Antibody mutations against an ABM domain-containing protein

The target is a bacterial ABM domain-containing protein.

Target sequence: MFARVRITSGVPEKIDDGIRHFRENVVASYKDVAGFKGAYLLVNRKNGKVVGITLWDAEDNMRATEKASEQLRAAGSQVVSGTTPPPEEYEVVVQP

Starting antibody Fv, numbered sequentially along each chain: VH: QVQLQQPGTDLVKPGASVKLSCKASGYTSTVLGMHWVKQRPGQGLEWIGNIVPYVDLINQNEKFKNKATLTVDKSSSTAYMHLSSLTSEDSAVYYCAIELLANDYWGQGTTLTVSS VL: DIVMTQSQKFMSTSVGDRVSVTCKASQNVDRYVAWYQQKPGQSPKALIYSAKHRYSGVPDRFTGSGSGTDFTLTISDVQSEDLTEYFCEQSYDLPYTFGGGTKLEIK

Modelled complex:
């Protein structure tokens, strides 16, 4: 299992808008895509950091969505008036 | 299989507007994006923008912010690009492309000629 | 905007040869590079995504490599239909941008 991780440094008062974007746009775009296995959105309300995690059954399927993920990232950064560094990709090696 | 149908040519006058269409059919997987690309004769390719049609999310090249407006009609699977205040610089081939998982299909393009 | 540079506008090769087309990004684009083929009078055809992954239906003779700023499309066992134009594209940051193209010609 593989994960694409994106960390956004946004404005704390816009976190709820970012949550809505992730639920309505990011998850909705991927829910029927082959190889998509789920997602997490983590927030730190103190500092405005938001961590988006999408899970994929195979690296090839994760890589095949790179262009789509950048489209969703760009919109998300605008929604929270924030910046998003390049994503990081991981293999999931422990999952309880 | 997957087909993107675009009108082959369109002839318009300077100062006018035009609405270019791109009808997609034959796909069985989720559409990850519908893109528009400009190519002037003898020149490279320019990305205009895209729509994520499932959620109507639009990203656009800032260069085309005041030139192009992108929309989609989900019921007919048709993407549209409205070009305004046309000049000779807008004469080009305009491609639409559909992004699928591990697949990317392009229409044949619409040749737009802006001429008196 | 990220500039994608294909320094060789023309390259000569022969059927059966191995040829490499290069593309350089003005900044790090990780692996967010695609390659396209365009024959005269036709629309682009996608070949490679994520620097090294072939799109469905693309022959094995097309291989992509590279990361960061330097990318290569390699065509092994060149066929006559491969003697056309190739573009790279970055999708690391908006706006997406294309290289200027490299035309493969018969030697």
């Amino acid at each position: 299992m593989f994960a694409r991780v994106r960390i956004t440094s946004g404005v704390p008062e816009k976190i709820d808008d970012g949550i809505r974007h992730f639920r309505e746009n990011v998850v909705a775009s991927y829910k029927d895509v082959a190889g998509f296995k789920g997602a997490y959105l983590l927030v730190n309300r103190k500092n405005g950091k938001v961590v988006g995690i999408t899970l994929w059954d195979a690296e090839d399927n994760m890589r095949a969505t790179e262009k789509a993920s950048e489209q969703l990232r760009a919109a998300g950064s605008q929604v929270v008036s924030g910046t998003t560094p390049p994503p990081e990709e991981y293999e999931v090696v422990v999952q309880p | 299989q997957v087909q993107l149908q675009q009108p082959g040519t369109d002839l318009v006058k300077p100062g006018a507007s035009v609405k270019l269409s791109c009808k997609a059919s034959g796909y069985t997987s989720t559409v990850l994006g519908m893109h528009w690309v400009k190519q002037r004769p003898g020149q490279g390719l320019e990305w205009i923008g895209n729509i994520v049609p499932y959620v109507d999310l639009i990203n656009q090249n800032e260069k085309f912010k005041n030139k192009a407006t992108l929309t989609v009609d989900k019921s007919s699977s048709t993407a549209y690009m409205h070009l305004s205040s046309l000049t000779s610089e807008d004469s080009a081939v305009y491609y639409c492309a559909i992004e699928l998982l591990a697949n990317d299909y392009w229409g044949q393009g619409t040749t737009l000629t802006v001429s008196s | 905007d990220i500039v994608m540079t294909q320094s060789q506008k023309f390259m000569s090769t022969s059927v059966g040869d191995r040829v490499s087309v290069t593309c350089k990004a003005s900044q790090n684009v990780d692996r967010y590079v695609a390659w396209y083929q365009q024959k005269p009078g036709q629309s682009p055809k996608a070949l490679i995504y994520s620097a090294k992954h072939r799109y469905s239906g693309v022959p094995d003779r097309f291989t992509g490599s590279g990361s960061g700023t330097d990318f290569t499309l390699t065509i092994s066992d060149v066929q006559s239909e491969d003697l056309t134009e190739y573009f790279c594209e970055q999708s690391y940051d908006l706006p997406y941008t294309f290289g200027g193209g490299t035309k493969l010609e018969i030697k």

All structures and binding changes here are computed predictions, not laboratory measurements.

Round 1. What does heavy-chain Thr30Lys + Val52Ile do to the starting design? Prediction: binding is impaired. Thr30, in CDR-H1, hydrogen-bonds to the target's Asp32 backbone and rests against Val33, while Val52, in CDR-H2, only grazes target Ser29 and Gln71. The variant cannot be placed reliably, so contacts do not explain the decline.

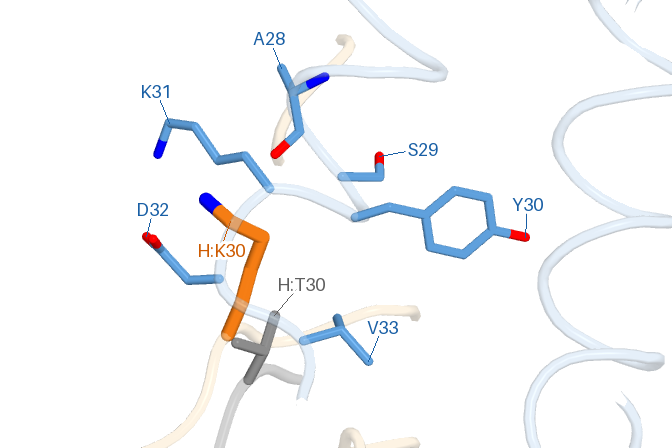
Heavy-chain Thr30Lys overlaid on the earlier pose near target Ala28 to Val33, with the old side chain gray, the new orange and the target blue. These views use one predicted model apiece and draw its polar contacts as dashes; some don't hold up in repeat predictions, and the text doesn't count them.

Round 2. How does heavy-chain Thr30Ile + Glu99Trp fare? Prediction: affinity decreases sharply. Glu99, in CDR-H3, lies against target Lys67 and hydrogen-bonds to Gln71 and the Ala68 backbone. Tryptophan may be too bulky beside this helix, and isoleucine lacks threonine's hydroxyl, but no dependable pose emerges to test either idea.

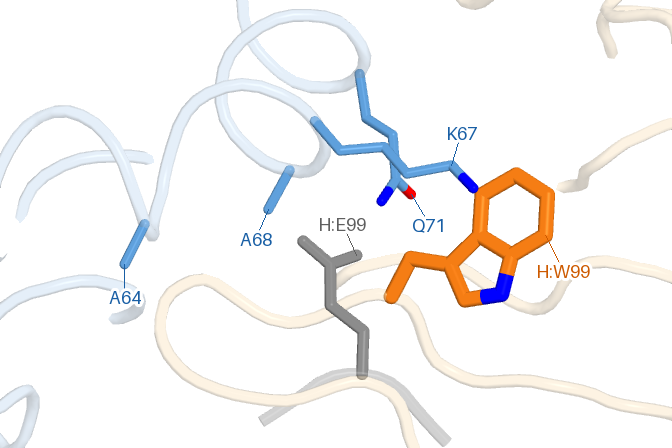
Heavy-chain Glu99Trp beside target Ala64, Lys67, Ala68 and Gln71.

Round 3. What follows from light-chain Tyr32His + Tyr96Arg? Prediction: binding is greatly impaired. Tyr32, in CDR-L1, contacts target Glu66 and Pro87. Tyr96, in CDR-L3, covers target Lys67, Glu70 and Gln71 and hydrogen-bonds to the Lys67 backbone. The new pose is uncertain, though arginine would plausibly put an unwelcome positive charge near Lys67.

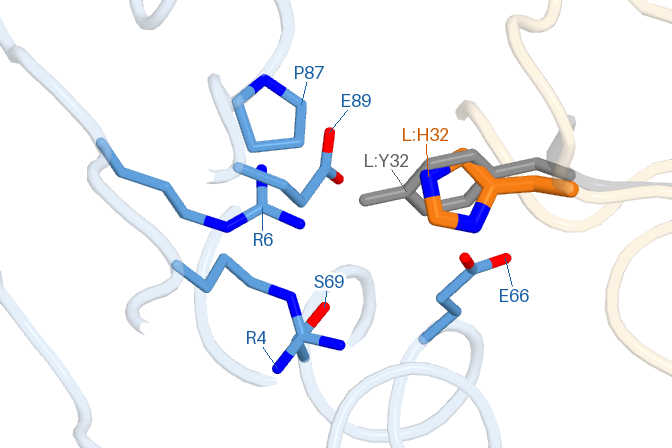
Light-chain Tyr32His overlaid on the earlier pose near target Glu66, Pro87 and Glu89.

Round 4. What about light-chain Arg31Asn + Ser50Gly? Prediction: affinity falls steeply. Arg31, in CDR-L1, sits near the like-charged target Arg63, while Ser50, in CDR-L2, touches Arg63 and hydrogen-bonds to target Glu66. Losing the serine hydroxyl may outweigh any relief from repulsion, although the variant has no trustworthy pose.

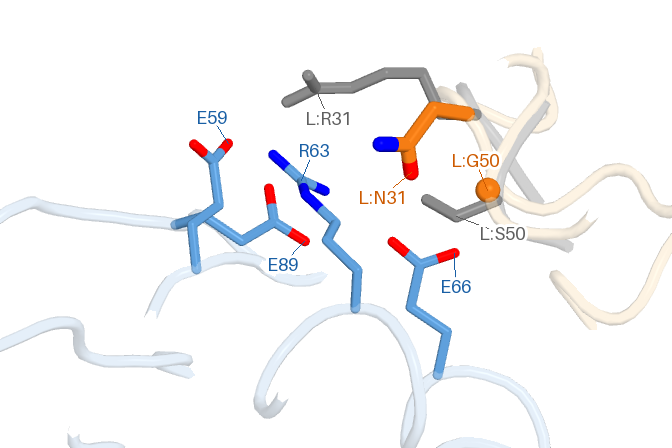
Light-chain Arg31Asn + Ser50Gly overlaid on the earlier pose near target Glu59, Arg63 and Glu66.

Round 5. How does binding respond to light-chain Tyr32Phe + Tyr49Gln? Prediction: it is severely impaired. Phenylalanine keeps the ring that meets target Glu66 and Pro87, whereas glutamine removes the framework ring lying on target Arg63 and Ala64. That lost surface is a possible cause, but the variant's placement is unresolved.

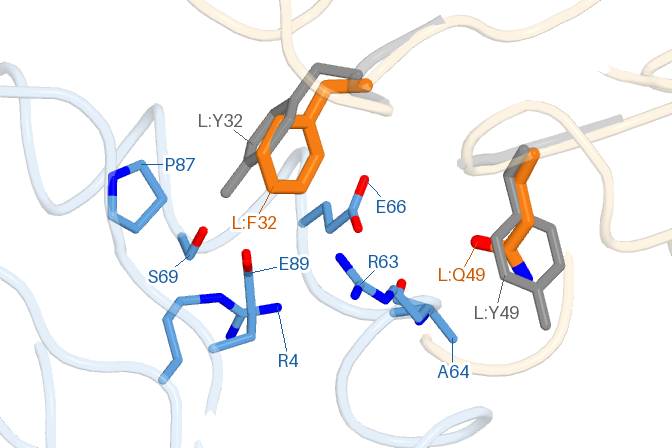
Light-chain Tyr32Phe + Tyr49Gln overlaid on the earlier pose near target Arg63, Ala64, Glu66 and Pro87.

Round 6. What happens with heavy-chain Leu57Gly + light-chain Tyr96Leu? Prediction: a large decrease in affinity. Leu57, in CDR-H2, makes hydrophobic contact with target Leu72 and Ala75, and Tyr96 spans target Lys67, Glu70 and Gln71. Both replacements are smaller and probably leave the helix less covered, though no reliable pose confirms this.

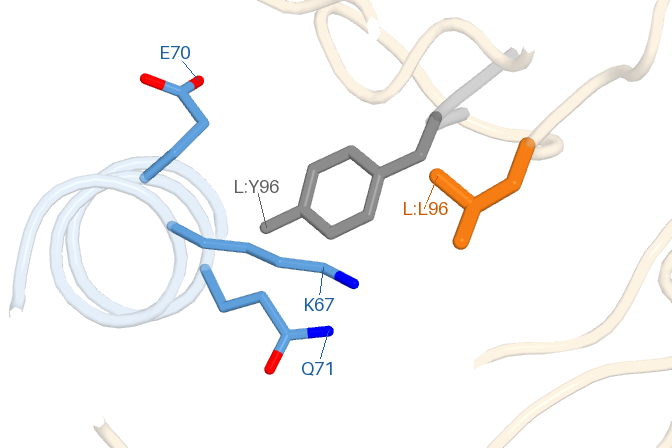
Light-chain Tyr96Leu beside target Lys67, Glu70 and Gln71.

Round 7. What is the effect of heavy-chain Thr30Lys + light-chain Tyr96Phe? Prediction: binding improves. Lys30 trades threonine's bond to target Asp32 for hydrogen bonds to the backbone of Ala28, Ser29 and Lys31, and lies against Ser29 and Val33. A helix ends here, and its exposed carbonyls should suit a lysine amino group. Phe96 loses the bond to target Lys67 but still covers Lys67, Glu70 and Gln71. Light-chain Tyr32 also gains a hydrogen bond to target Glu89. Neither mutation can be credited alone, and both are carried forward in the running best.

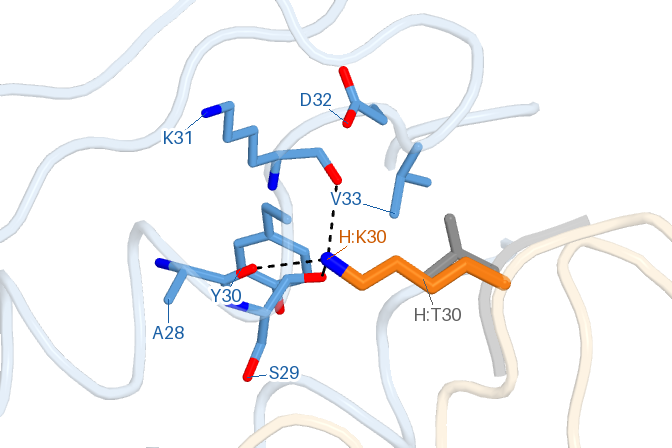
Heavy-chain Thr30Lys beside target Ala28, Ser29, Lys31, Asp32 and Val33.

Round 8. How does heavy-chain Val52Ile + light-chain His53Phe compare with the running best? Prediction: affinity increases. The longer Ile52 reaches target Leu72, a hydrophobic match. Phe53, in CDR-L2, gives up histidine's hydrogen bond to target Asp60 but spreads across Glu59, Asp60 and Arg63. New hydrogen bonds link heavy-chain Asn59 to target Gln71 and light-chain Tyr49 to the Asp60 backbone. Meanwhile, heavy-chain His35 and Glu99 ease away from target Lys67, and Glu99 loses its Ala68 bond. Both mutations join the running best, which now includes the pair from round 1, so their effect apparently depends on the accompanying residues.

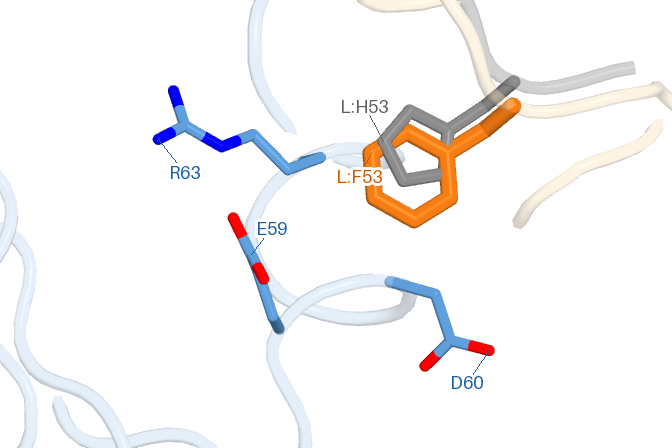
Light-chain His53Phe beside target Glu59, Asp60 and Arg63.

Round 9. What does light-chain Tyr49Gly + Ser50Tyr do? Prediction: it impairs binding heavily. Glycine removes the ring on target Arg63 and Ala64, along with the Asp60 backbone bond. Tyrosine may not fit where the small Ser50 bonds to target Glu66. With no credible pose, both explanations remain tentative.

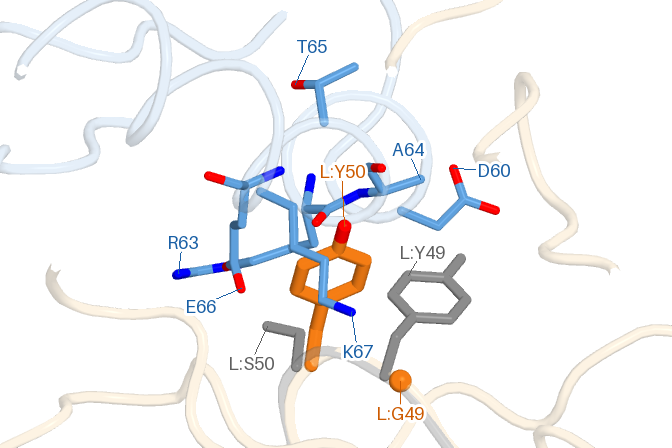
Light-chain Tyr49Gly + Ser50Tyr overlaid on the earlier pose near target Asp60, Arg63, Ala64 and Glu66.

Round 10. What comes of heavy-chain Lys30Arg + light-chain Phe96Leu? Prediction: affinity drops substantially. Arg30 merely brushes target Ala28 and Ser29, without lysine's backbone bonds, and Leu96 keeps no consistent target contact. Light-chain Arg31 gains salt bridges to target Glu66 and Glu89, but light-chain Tyr32 and Tyr49 lose their hydrogen bonds. Preserving only charge or hydrophobicity seems insufficient.

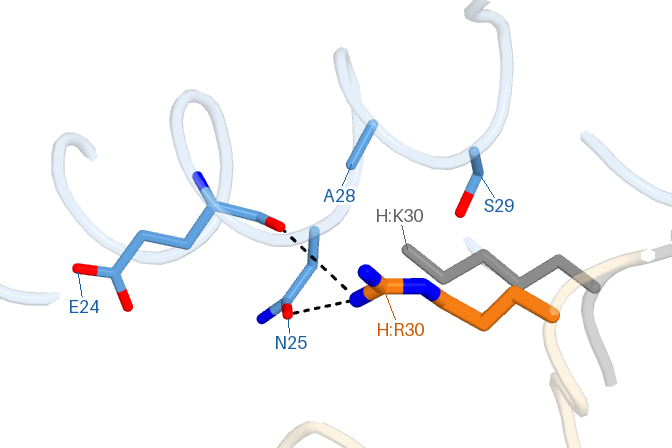
Heavy-chain Lys30Arg near target Asn25, Ala28 and Ser29, with the old binder overlaid on the new pose.

Round 11. How does light-chain Tyr49Gly + Glu89Asp perform? Prediction: binding is strongly impaired. Tyr49's hold on target Asp60, Arg63 and Ala64 is again removed. Light-chain Glu89, in CDR-L3, forms a salt bridge with target Lys67 that the shorter aspartate may struggle to make. The pose is too uncertain to tell.

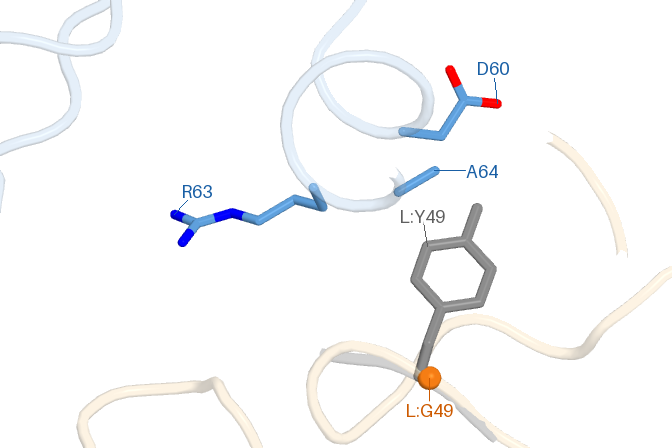
Light-chain Tyr49Gly overlaid on the earlier pose near target Asp60, Arg63 and Ala64.

Round 12. What results from heavy-chain Lys30Ile + light-chain Leu94Arg? Prediction: much lower affinity. The antibody adopts a different pose, in which Ile30, whose side chain cannot hydrogen-bond, only skims target Asn25 and Ser29. In CDR-L3, Leu94 lay against target Glu70 and Ala74, whereas Arg94 scarcely reaches Gln78. Either loss could underlie the shift.

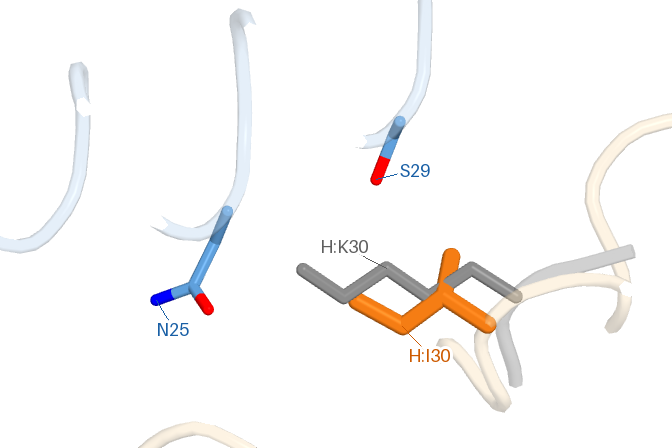
Heavy-chain Lys30Ile near target Asn25 and Ser29, with the old binder overlaid on the new pose.

Round 13. What is expected of heavy-chain Ile52Thr + light-chain Tyr49Arg? Prediction: affinity decreases considerably. The smaller, polar Thr52 leaves target Leu72 and only grazes Gln71. Arg49 retains target Ala64 but loses Asp60 and Arg63, perhaps repelled by the latter. Hydrogen bonds from heavy-chain Asn59 to target Gln71 and light-chain Tyr36 to target Lys67 also disappear.

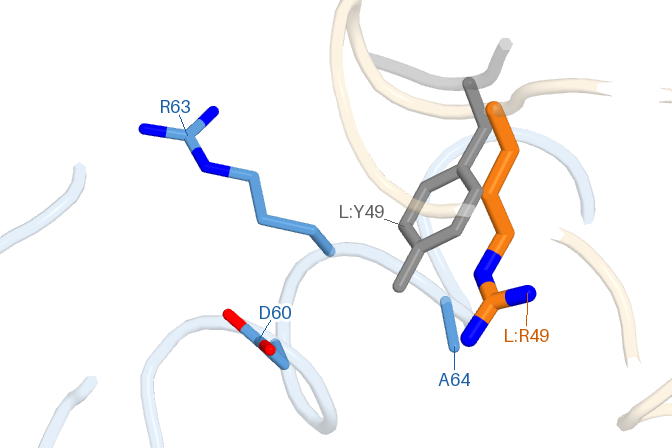
Light-chain Tyr49Arg beside target Asp60, Arg63 and Ala64.

Round 14. How does heavy-chain Glu99Phe + light-chain Tyr92Lys turn out? Prediction: binding suffers badly. Glu99 now only lightly touches target Ala64, Lys67 and Ala68, yet a ring here may crowd the helix or remove useful charge near Lys67. Lysine replaces the CDR-L3 ring resting on target Pro86. No convincing pose separates these possibilities.

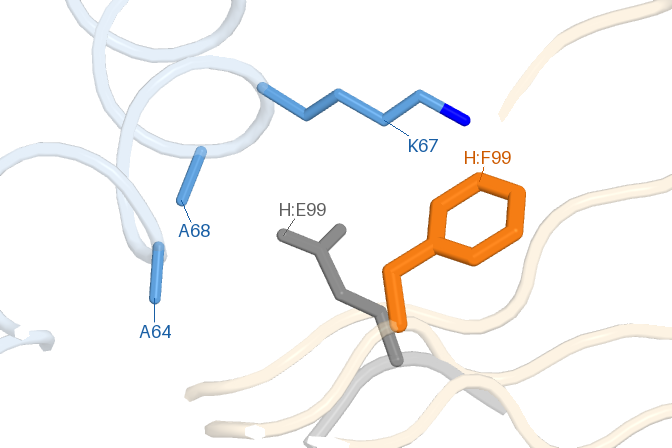
Heavy-chain Glu99Phe overlaid on the earlier pose near target Ala64, Lys67 and Ala68.

Round 15. What does heavy-chain Lys30Ile + light-chain Phe96Tyr bring? Prediction: a major loss of affinity. Isoleucine cannot reproduce lysine's bonds to the backbone of target Ala28, Ser29 and Lys31, and tyrosine restores a hydroxyl beside target Lys67. The variant's position is unclear, so the new contacts are unknown.

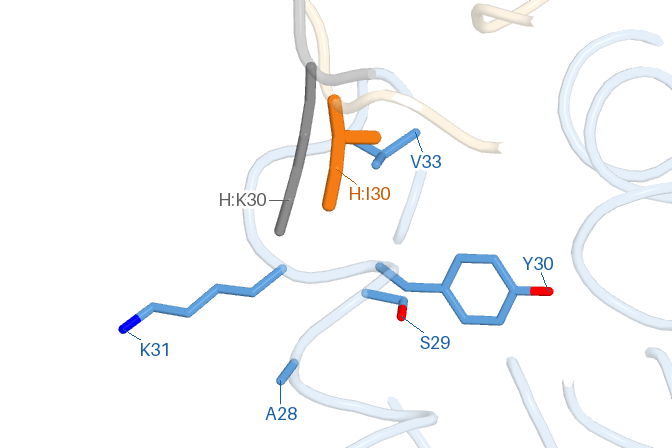
Heavy-chain Lys30Ile overlaid on the earlier pose near target Ala28, Ser29, Lys31 and Val33.

Round 16. What happens with light-chain Tyr32Phe + Phe96Tyr? Prediction: binding is greatly impaired. Phe32 keeps target Glu66 and Pro87 and adds Glu70 and Pro86, but cannot hydrogen-bond to target Glu89. Tyr96 loses target Lys67 and only skims Glu70, Gln71 and Ala74. Heavy-chain contacts rearrange too, with His35 gaining a bond to target Gln71 as Asn59 loses one. Moving a hydroxyl between these rings appears to unsettle the fit.

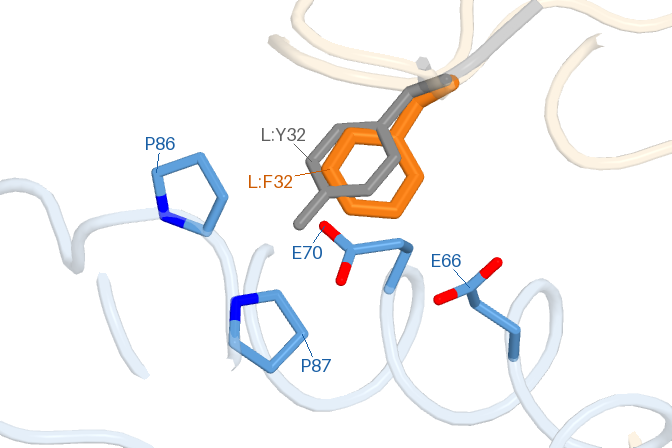
Light-chain Tyr32Phe near target Glu66, Glu70, Pro86 and Pro87, with the old binder overlaid on the new pose.

The best design overall comes from round 8 and carries heavy-chain Thr30Lys + Val52Ile and light-chain His53Phe + Tyr96Phe. Its predicted binding is far better than the starting design's, with moderate confidence in the interface.

Final design: VH: QVQLQQPGTDLVKPGASVKLSCKASGYTSKVLGMHWVKQRPGQGLEWIGNIIPYVDLINQNEKFKNKATLTVDKSSSTAYMHLSSLTSEDSAVYYCAIELLANDYWGQGTTLTVSS VL: DIVMTQSQKFMSTSVGDRVSVTCKASQNVDRYVAWYQQKPGQSPKALIYSAKFRYSGVPDRFTGSGSGTDFTLTISDVQSEDLTEYFCEQSYDLPFTFGGGTKLEIK

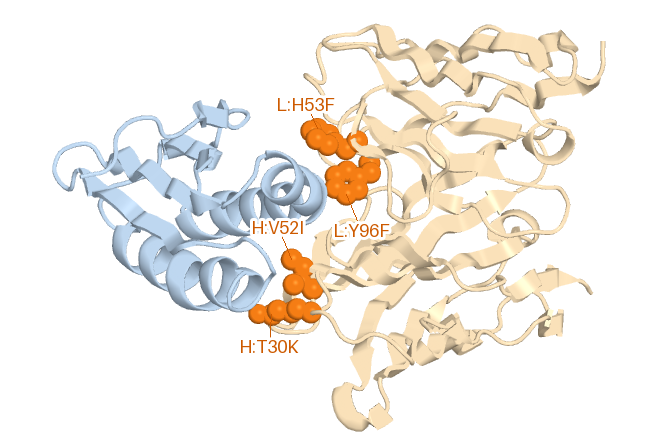
The whole final complex, with the target pale blue, the binder pale orange and side chains that differ from the start as orange spheres.

What does this target want? Because mutations came in pairs, individual preferences are inferences. The predictions favor covering the target helix from Glu59 to Ala75 with light-chain aromatics (Tyr49, Phe53 and Phe96) and hydrophobic side chains (heavy-chain Ile52, Leu57 and Leu101, and light-chain Leu94). They also favor polar partners along it: light-chain Glu89 and Tyr36 for target Lys67, light-chain Ser50 for Glu66, and heavy-chain Asn50 and Asn59 for Gln71. At the edges, they favor heavy-chain Lys30 for the backbone around target Ser29, light-chain Tyr92 on Pro86, and light-chain Tyr32 on Pro87, with its hydroxyl reaching target Glu89.

The predictions argue against replacing light-chain Tyr32 or Tyr49, putting leucine or arginine at light-chain 96, placing large rings at heavy-chain 99, and exchanging heavy-chain Lys30 for arginine or isoleucine.